Designing a minibinder for a DUF3284 domain protein

The target is a DUF3284 domain-containing protein from Jeotgalibaca ciconiae, possibly a single domain of it. Its binding site spans helices and strands and mixes aromatic, aliphatic and charged side chains.

Target sequence: MVVEFKQTVRVPVAHLYKVLIQSAAYDIQQHSSQEIDDTELKGITYEKSFNQSASAEITITDQIANRSYGFQTVTPKRTFHTLYQLEEMNDKCRVVYQEELTSERKIQQINDLVMSWFMQRSKKKRLSLLFHAIEKEYQEQ

The starting binder has 66 residues and meets the site with two helices: KKKKKKKKKSKKEKKKEKKKKLIYEAADIGNHEMILALDLGALAGQAVAKEFDRLMKELMDLLDSD

This is the structural model for those sequences.
Amino acid sequence: MVVEFKQTVRVPVAHLYKVLIQSAAYDIQQHSSQEIDDTELKGITYEKSFNQSASAEITITDQIANRSYGFQTVTPKRTFHTLYQLEEMNDKCRVVYQEELTSERKIQQINDLVMSWFMQRSKKKRLSLLFHAIEKEYQEQ
Amino acid sequence: KKKKKKKKKSKKEKKKEKKKKLIYEAADIGNHEMILALDLGALAGQAVAKEFDRLMKELMDLLDSD
């Protein structure tokens, strides 16, 4: 199952890329003791616990300066791939956001499809709000 | 002669760092909303969505106060 969202974000591509990478670095530092170089996050793997019943292993899978950032999230039940693709558009950035979900059991695949379908609109709305906040923060620099 | 001491971060710098932290936390929550809903159920997903909305409101309030 693939969810795809496209939006033009009114910041330079380098700014959006930097925000995404710094968000990744922040998360790595909050959940591990690794010293990190923001330019070489690809391959870093760390464990994250959401609560007593849910944990995941996160691996940075894609990092190409000003072009892409992506990661894999693995739980006992499923694998989740997230990818941001960035294109320069004059002084703006065109973002293509993709999520791909793979489940190991048929019953989980059916539930995942149904739940993902209901959540897709909400997810797109929240991602759009995040990008808007980033635009506003950039304008106030 | 007079040597400048490094000072604690100013109020403006602390506010800027808080805005960035809120952006990072909101992005993190948004990335995991789907996983939590699928693994733990719709109520867990809704709780995470509420936290995203709370963080976003706090962030927008800070941005509007500038």

All structures and binding effects here are computed, so experiments might show something different. Each step alters the baseline, the best design so far, and substitutions are carried forward only where stated. Residues belong to the binder unless marked as the target's.

1. D28, in helix 1, forms a salt bridge with target K48 but lies near the like-charged target D27. How does D28R affect the thermodynamic favourability of binding? Result: It is predicted to go down. Arginine pairs with target D27 but sits near target K48, so it probably trades one repulsion for another.

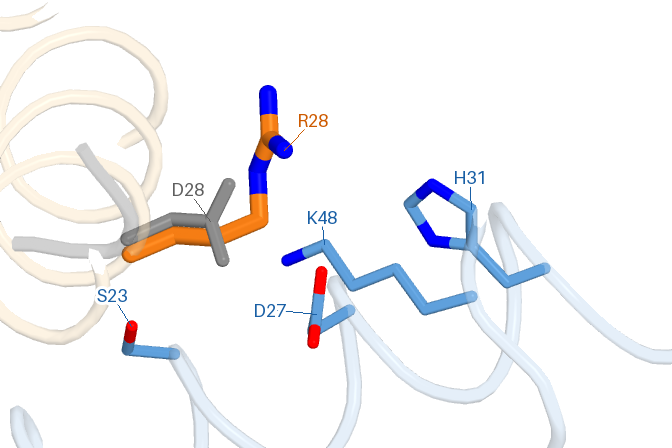
D28R beside target D27 and K48, with the old side chain gray, the new one orange and target residues blue. Only one of the repeated predictions is pictured each time, with dashes for its possible hydrogen bonds; the description keeps to bonds found in a majority of the models.

2. F52, in helix 2, rests against target R126. Does the F52D variant lose affinity for the target? Result: Yes, much of the predicted affinity is lost. The binder cannot be placed reliably. Although aspartate could in principle pair with arginine, the position seems to need a large nonpolar group.

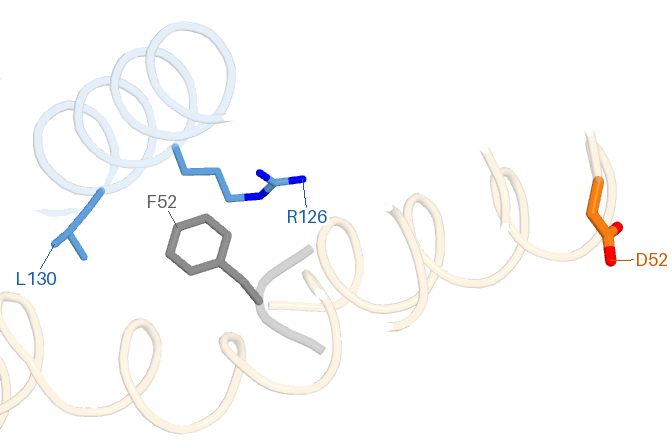
F52D laid onto the earlier design's pose, near target R126 and L130.

3. M34, in helix 1, contacts target F80, S116 and M119, while L59, in helix 2, meets target A133. Is the binder improved by M34T with L59F? Result: It appears not; modelled binding hardly changes. T34 gives up target S116 and M119 but hydrogen-bonds to target E99 and K123, and F59 additionally reaches target E137. Gains and losses may cancel.

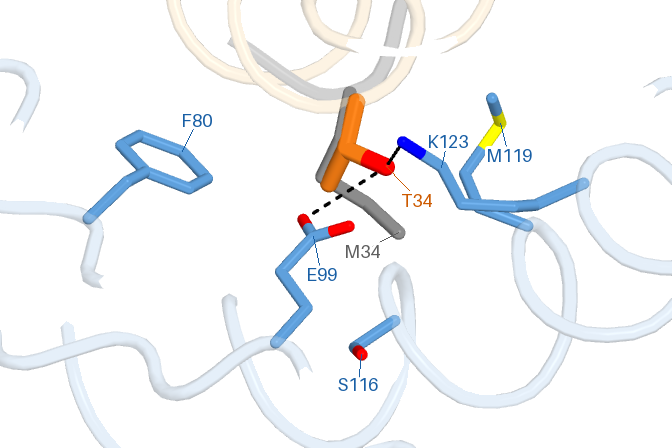
M34T among target F80, E99, S116, M119 and K123.

4. A26, in helix 1, only grazes target L130. What does A26F do to the favourability of binding? Result: It falls steeply in the prediction. No dependable bound arrangement emerges, perhaps because there is no room for a ring here.

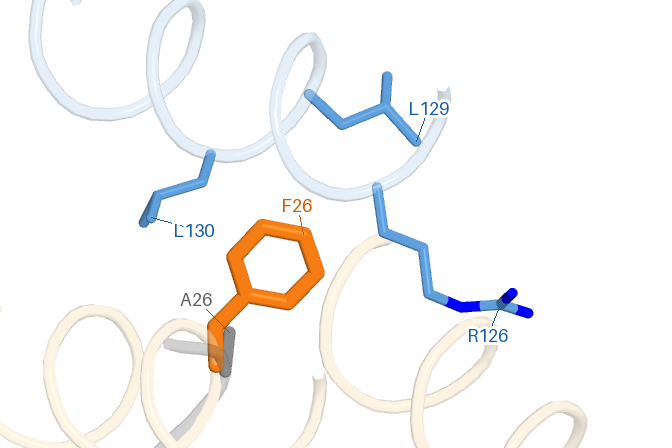
A26F near target R126, L129 and L130.

5. Y24, in helix 1, lies against target Q22, S23 and Y26, hydrogen-bonding to the first, and F52 touches target R126. Does the variant with Y24E and F52I lose affinity? Result: Yes, a large loss is predicted. Its position on the target is uncertain. Both substitutions remove an aromatic ring, and either or both could be responsible.

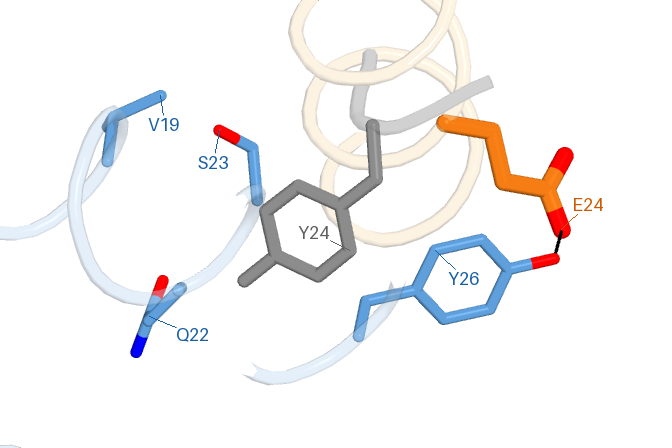
Y24E beside target Q22, S23 and Y26.

6. H32, in helix 1, leans on target F50. Is the binder improved by H32Q? Result: It appears not; computed binding worsens. Glutamine still touches target F50, but N31 loses its hydrogen bond to target Y84 while other contacts form. A ring may suit this aromatic neighbour better than an amide.

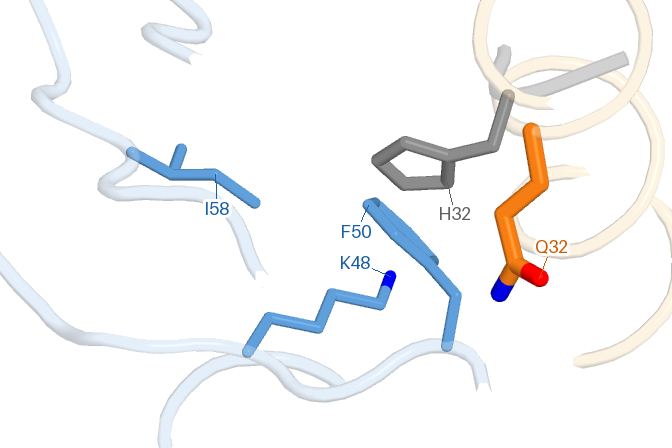
H32Q near target K48, F50 and I58.

7. I23, in helix 1, contacts target I134 and E137, and Y24 meets target Q22, S23 and Y26. How do I23M and Y24K together affect the favourability of binding? Result: It is predicted to drop sharply. There is no trustworthy complex to inspect. Two flexible chains may fit poorly in place of a branch and a ring, though their effects cannot be separated.

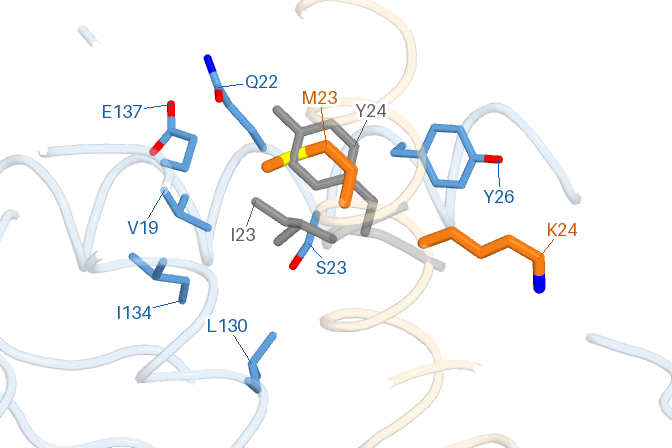
I23M and Y24K with target Q22, S23, Y26, I134 and E137.

8. A27, in helix 1, touches target L130. Does the A27R variant lose affinity? Result: No, predicted affinity is roughly preserved. Arginine keeps that contact and hydrogen-bonds to target S23. There seems to be room for a long side chain, but no net benefit.

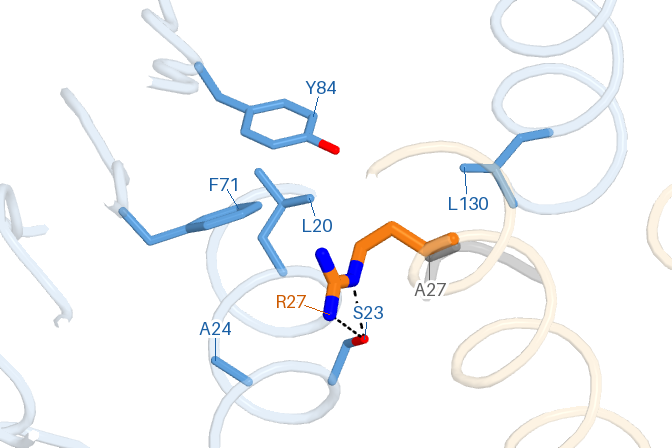
A27R among target S23, F71, Y84 and L130.

9. In helix 1, K19 forms a salt bridge with target E140, while N31 contacts target F71 and hydrogen-bonds to target Y84. Do K19N and N31G improve the binder? Result: It appears not; modelled binding is far worse. Both new residues make only glancing contact. The lost interactions are the likely cost, and glycine may also loosen the helix, but each substitution's share is unknown.

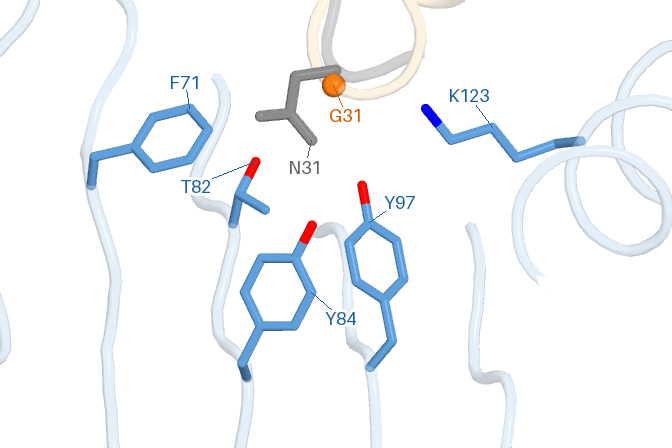
N31G near target F71, T82, Y84, Y97 and K123.

10. M34 sits against target F80, S116 and M119, and A37, a turn further along, also meets target M119. How does the favourability of binding respond to M34E with A37M? Result: It goes down in the prediction. M37 adds contact with target M115, but E34 lies close to target E99. Repulsion between the acids may outweigh the extra packing.

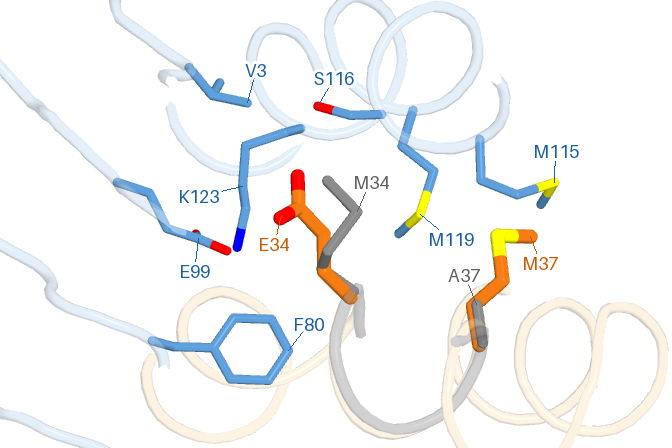
M34E and A37M with target F80, E99, M115 and M119.

11. In helix 1, I35 contacts target T73 and F80, and L36 contacts target F50. Does the variant with I35V and L36V lose affinity? Result: No, it is predicted to gain affinity, and it becomes the baseline. Both valines touch target F50, and V35 keeps target F80 while leaving target T73. Elsewhere, L40 reaches target N51 and F52 reaches target L129. The smaller pair may let the helix settle better against the strands, though neither can be credited alone.

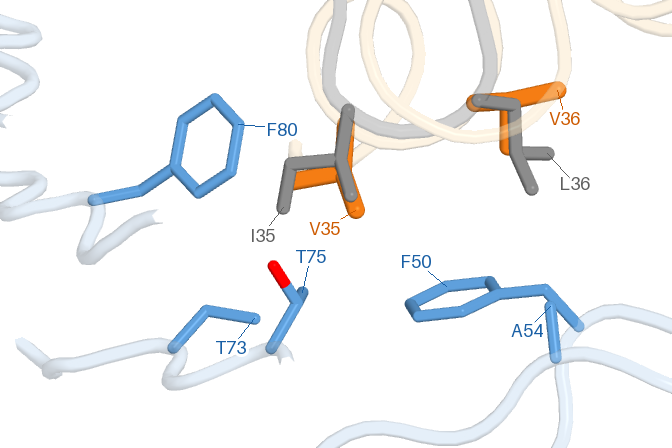
I35V and L36V beside target F50, T73 and F80.

12. F52 now lies against target R126 and L129. Is the binder improved by F52L? Result: It appears not; predicted binding weakens. Leucine keeps target R126 but misses target L129. Taken with step 2, this suggests that the ring's reach matters as well as its nonpolar character.

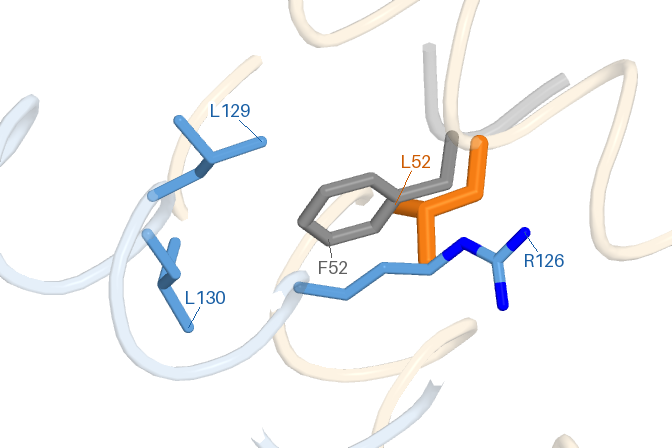
F52L near target R126, L129 and L130.

13. Y24 meets target Q22, S23 and Y26, and D28 pairs with target K48. How do Y24T and D28K affect the favourability of binding? Result: A large decrease is predicted. T24 loses target Q22, while K28 contacts target S23, Y26 and D27 without forming a salt bridge. The charge reversal echoes step 1, and losing the ring may add to the cost.

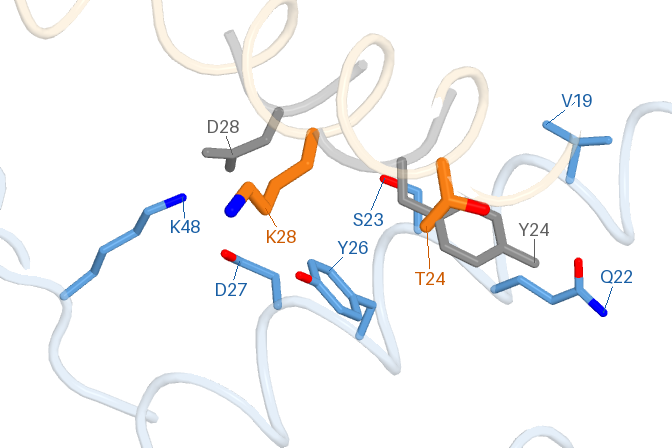
Y24T and D28K with target Q22, S23, Y26, D27 and K48.

14. V36 rests on target F50. Does the V36K variant lose affinity? Result: Yes, computed affinity falls greatly. Lysine still touches target F50, but helix 2 loses contacts, including a salt bridge from D53 to target R126. A charge is probably costly against this nonpolar patch.

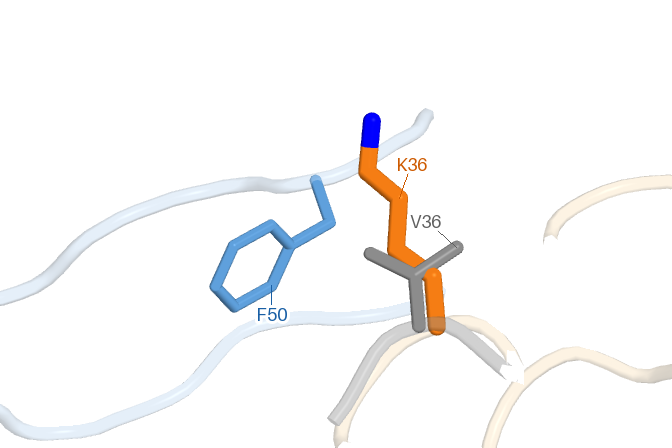
V36K beside target F50.

15. K19 pairs with target E140. E33, in helix 1, touches target M119, hydrogen-bonds to target S122 and forms a salt bridge with target R126. Is the binder improved by K19R with E33G? Result: It appears not; modelled binding worsens. R19 keeps its charge pair, whereas G33 merely brushes target F50. Losing the glutamate is the likelier cause, although it is not tested alone.

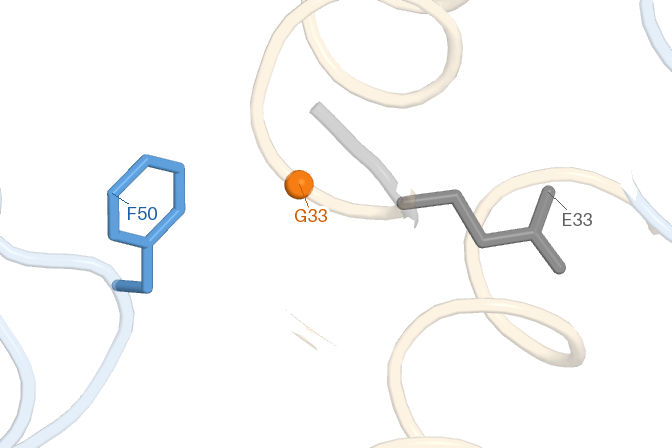
E33G near target F50, with the old binder laid onto the new pose.

16. V36 contacts target F50, and D53, in helix 2, pairs with target R126. What do V36I and D53L do to the favourability of binding? Result: It is predicted to fall a long way. The binder has no reliable placement, so contacts cannot explain the drop. Added bulk at position 36 or the lost charge at 53 could contribute.

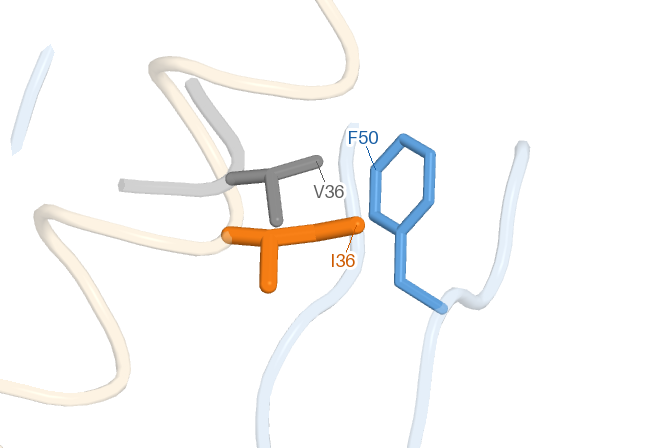
V36I beside target F50.

17. Y24 hydrogen-bonds to target Q22, and A49, in helix 2, scarcely reaches target R126. Does the variant with Y24F and A49T lose affinity? Result: No, expected affinity stays about level. F24 loses the hydrogen bond but stays against target Q22, S23 and Y26, and T49 meets target R126 more fully. The tyrosine hydroxyl seems dispensable, unless threonine compensates for it.

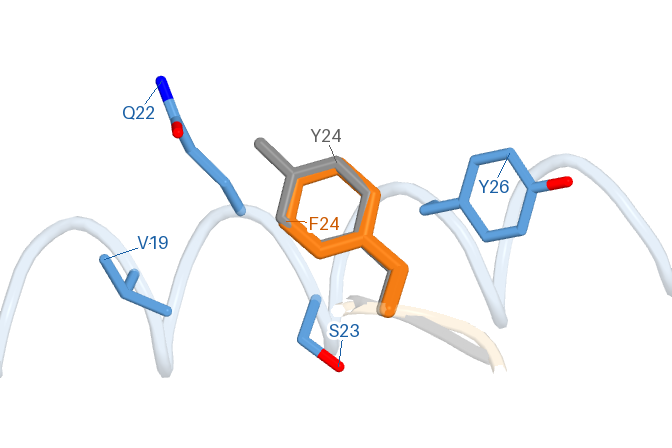
Y24F with target Q22, S23 and Y26.

18. The ring of Y24 spans target Q22, S23 and Y26. Is the binder improved by Y24L? Result: It appears not; computed binding declines. Leucine gains a backbone hydrogen bond with target S23, but loses the one to target Q22 and the contact with target Y26. Alongside step 17, this points to the aromatic ring as the useful feature.

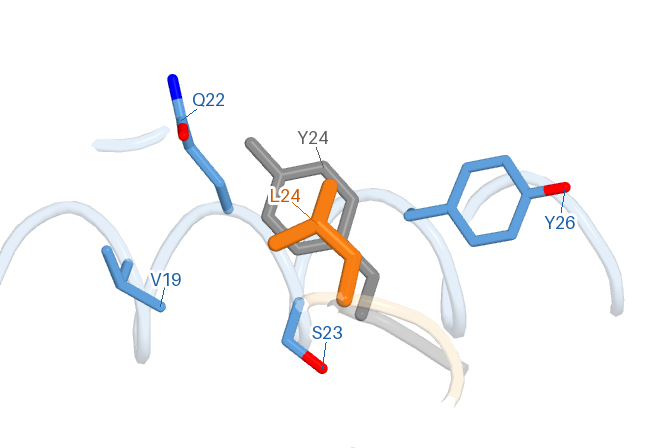
Y24L with target Q22, S23 and Y26.

19. D39, in helix 1, hydrogen-bonds to target T75, has a backbone hydrogen bond with target K77 and forms a salt bridge with target R78. How does D39E affect the favourability of binding? Result: It is predicted to go up, and the substitution joins the baseline. E39 leaves target K77, keeps the other two interactions and now also lies along target R78, while L38 reaches target L101. The longer side chain probably allows better packing with the same charge pair.

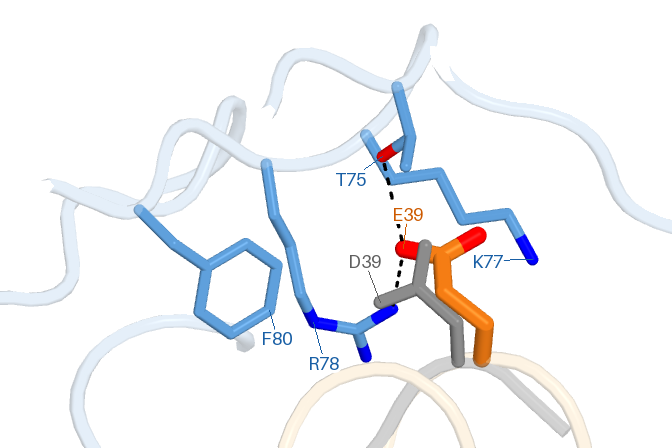
D39E among target T75, K77, R78 and F80.

The best design overall carries I35V, L36V and D39E. It is predicted to bind far better than the starting design, and its interface is modelled with confidence.

Final sequence: KKKKKKKKKSKKEKKKEKKKKLIYEAADIGNHEMVVALELGALAGQAVAKEFDRLMKELMDLLDSD

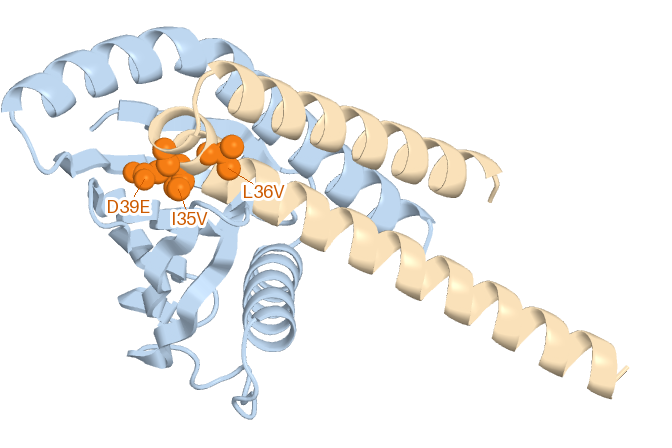
The final complex, with the target pale blue, the binder pale orange and side chains that differ from the start as orange spheres.

What does this target want from a binder? Along helix 1, the predictions favour compact nonpolar side chains at 35 and 36, where a pair of valines meets target F50 and F80, and glutamate over aspartate at 39, facing target T75 and R78. They favour aromatic rings at 24, against target Y26, and at 52 in helix 2, against target R126 and L129. They also support keeping D28 by target K48 and H32 by target F50. N31, bonded to target Y84, and E33, paired with target R126, look worth keeping too, though that evidence comes from double substitutions.

Arginine at 27 is tolerated, as is the combination of T34 and F59, without predicted gain. The predictions argue against a bulky ring at 26, a positive charge at 28 or 36, and removing the ring at 24 or 52. Less certainly, they also disfavour glycine at 31 or 33 and an acid at 34 beside target E99.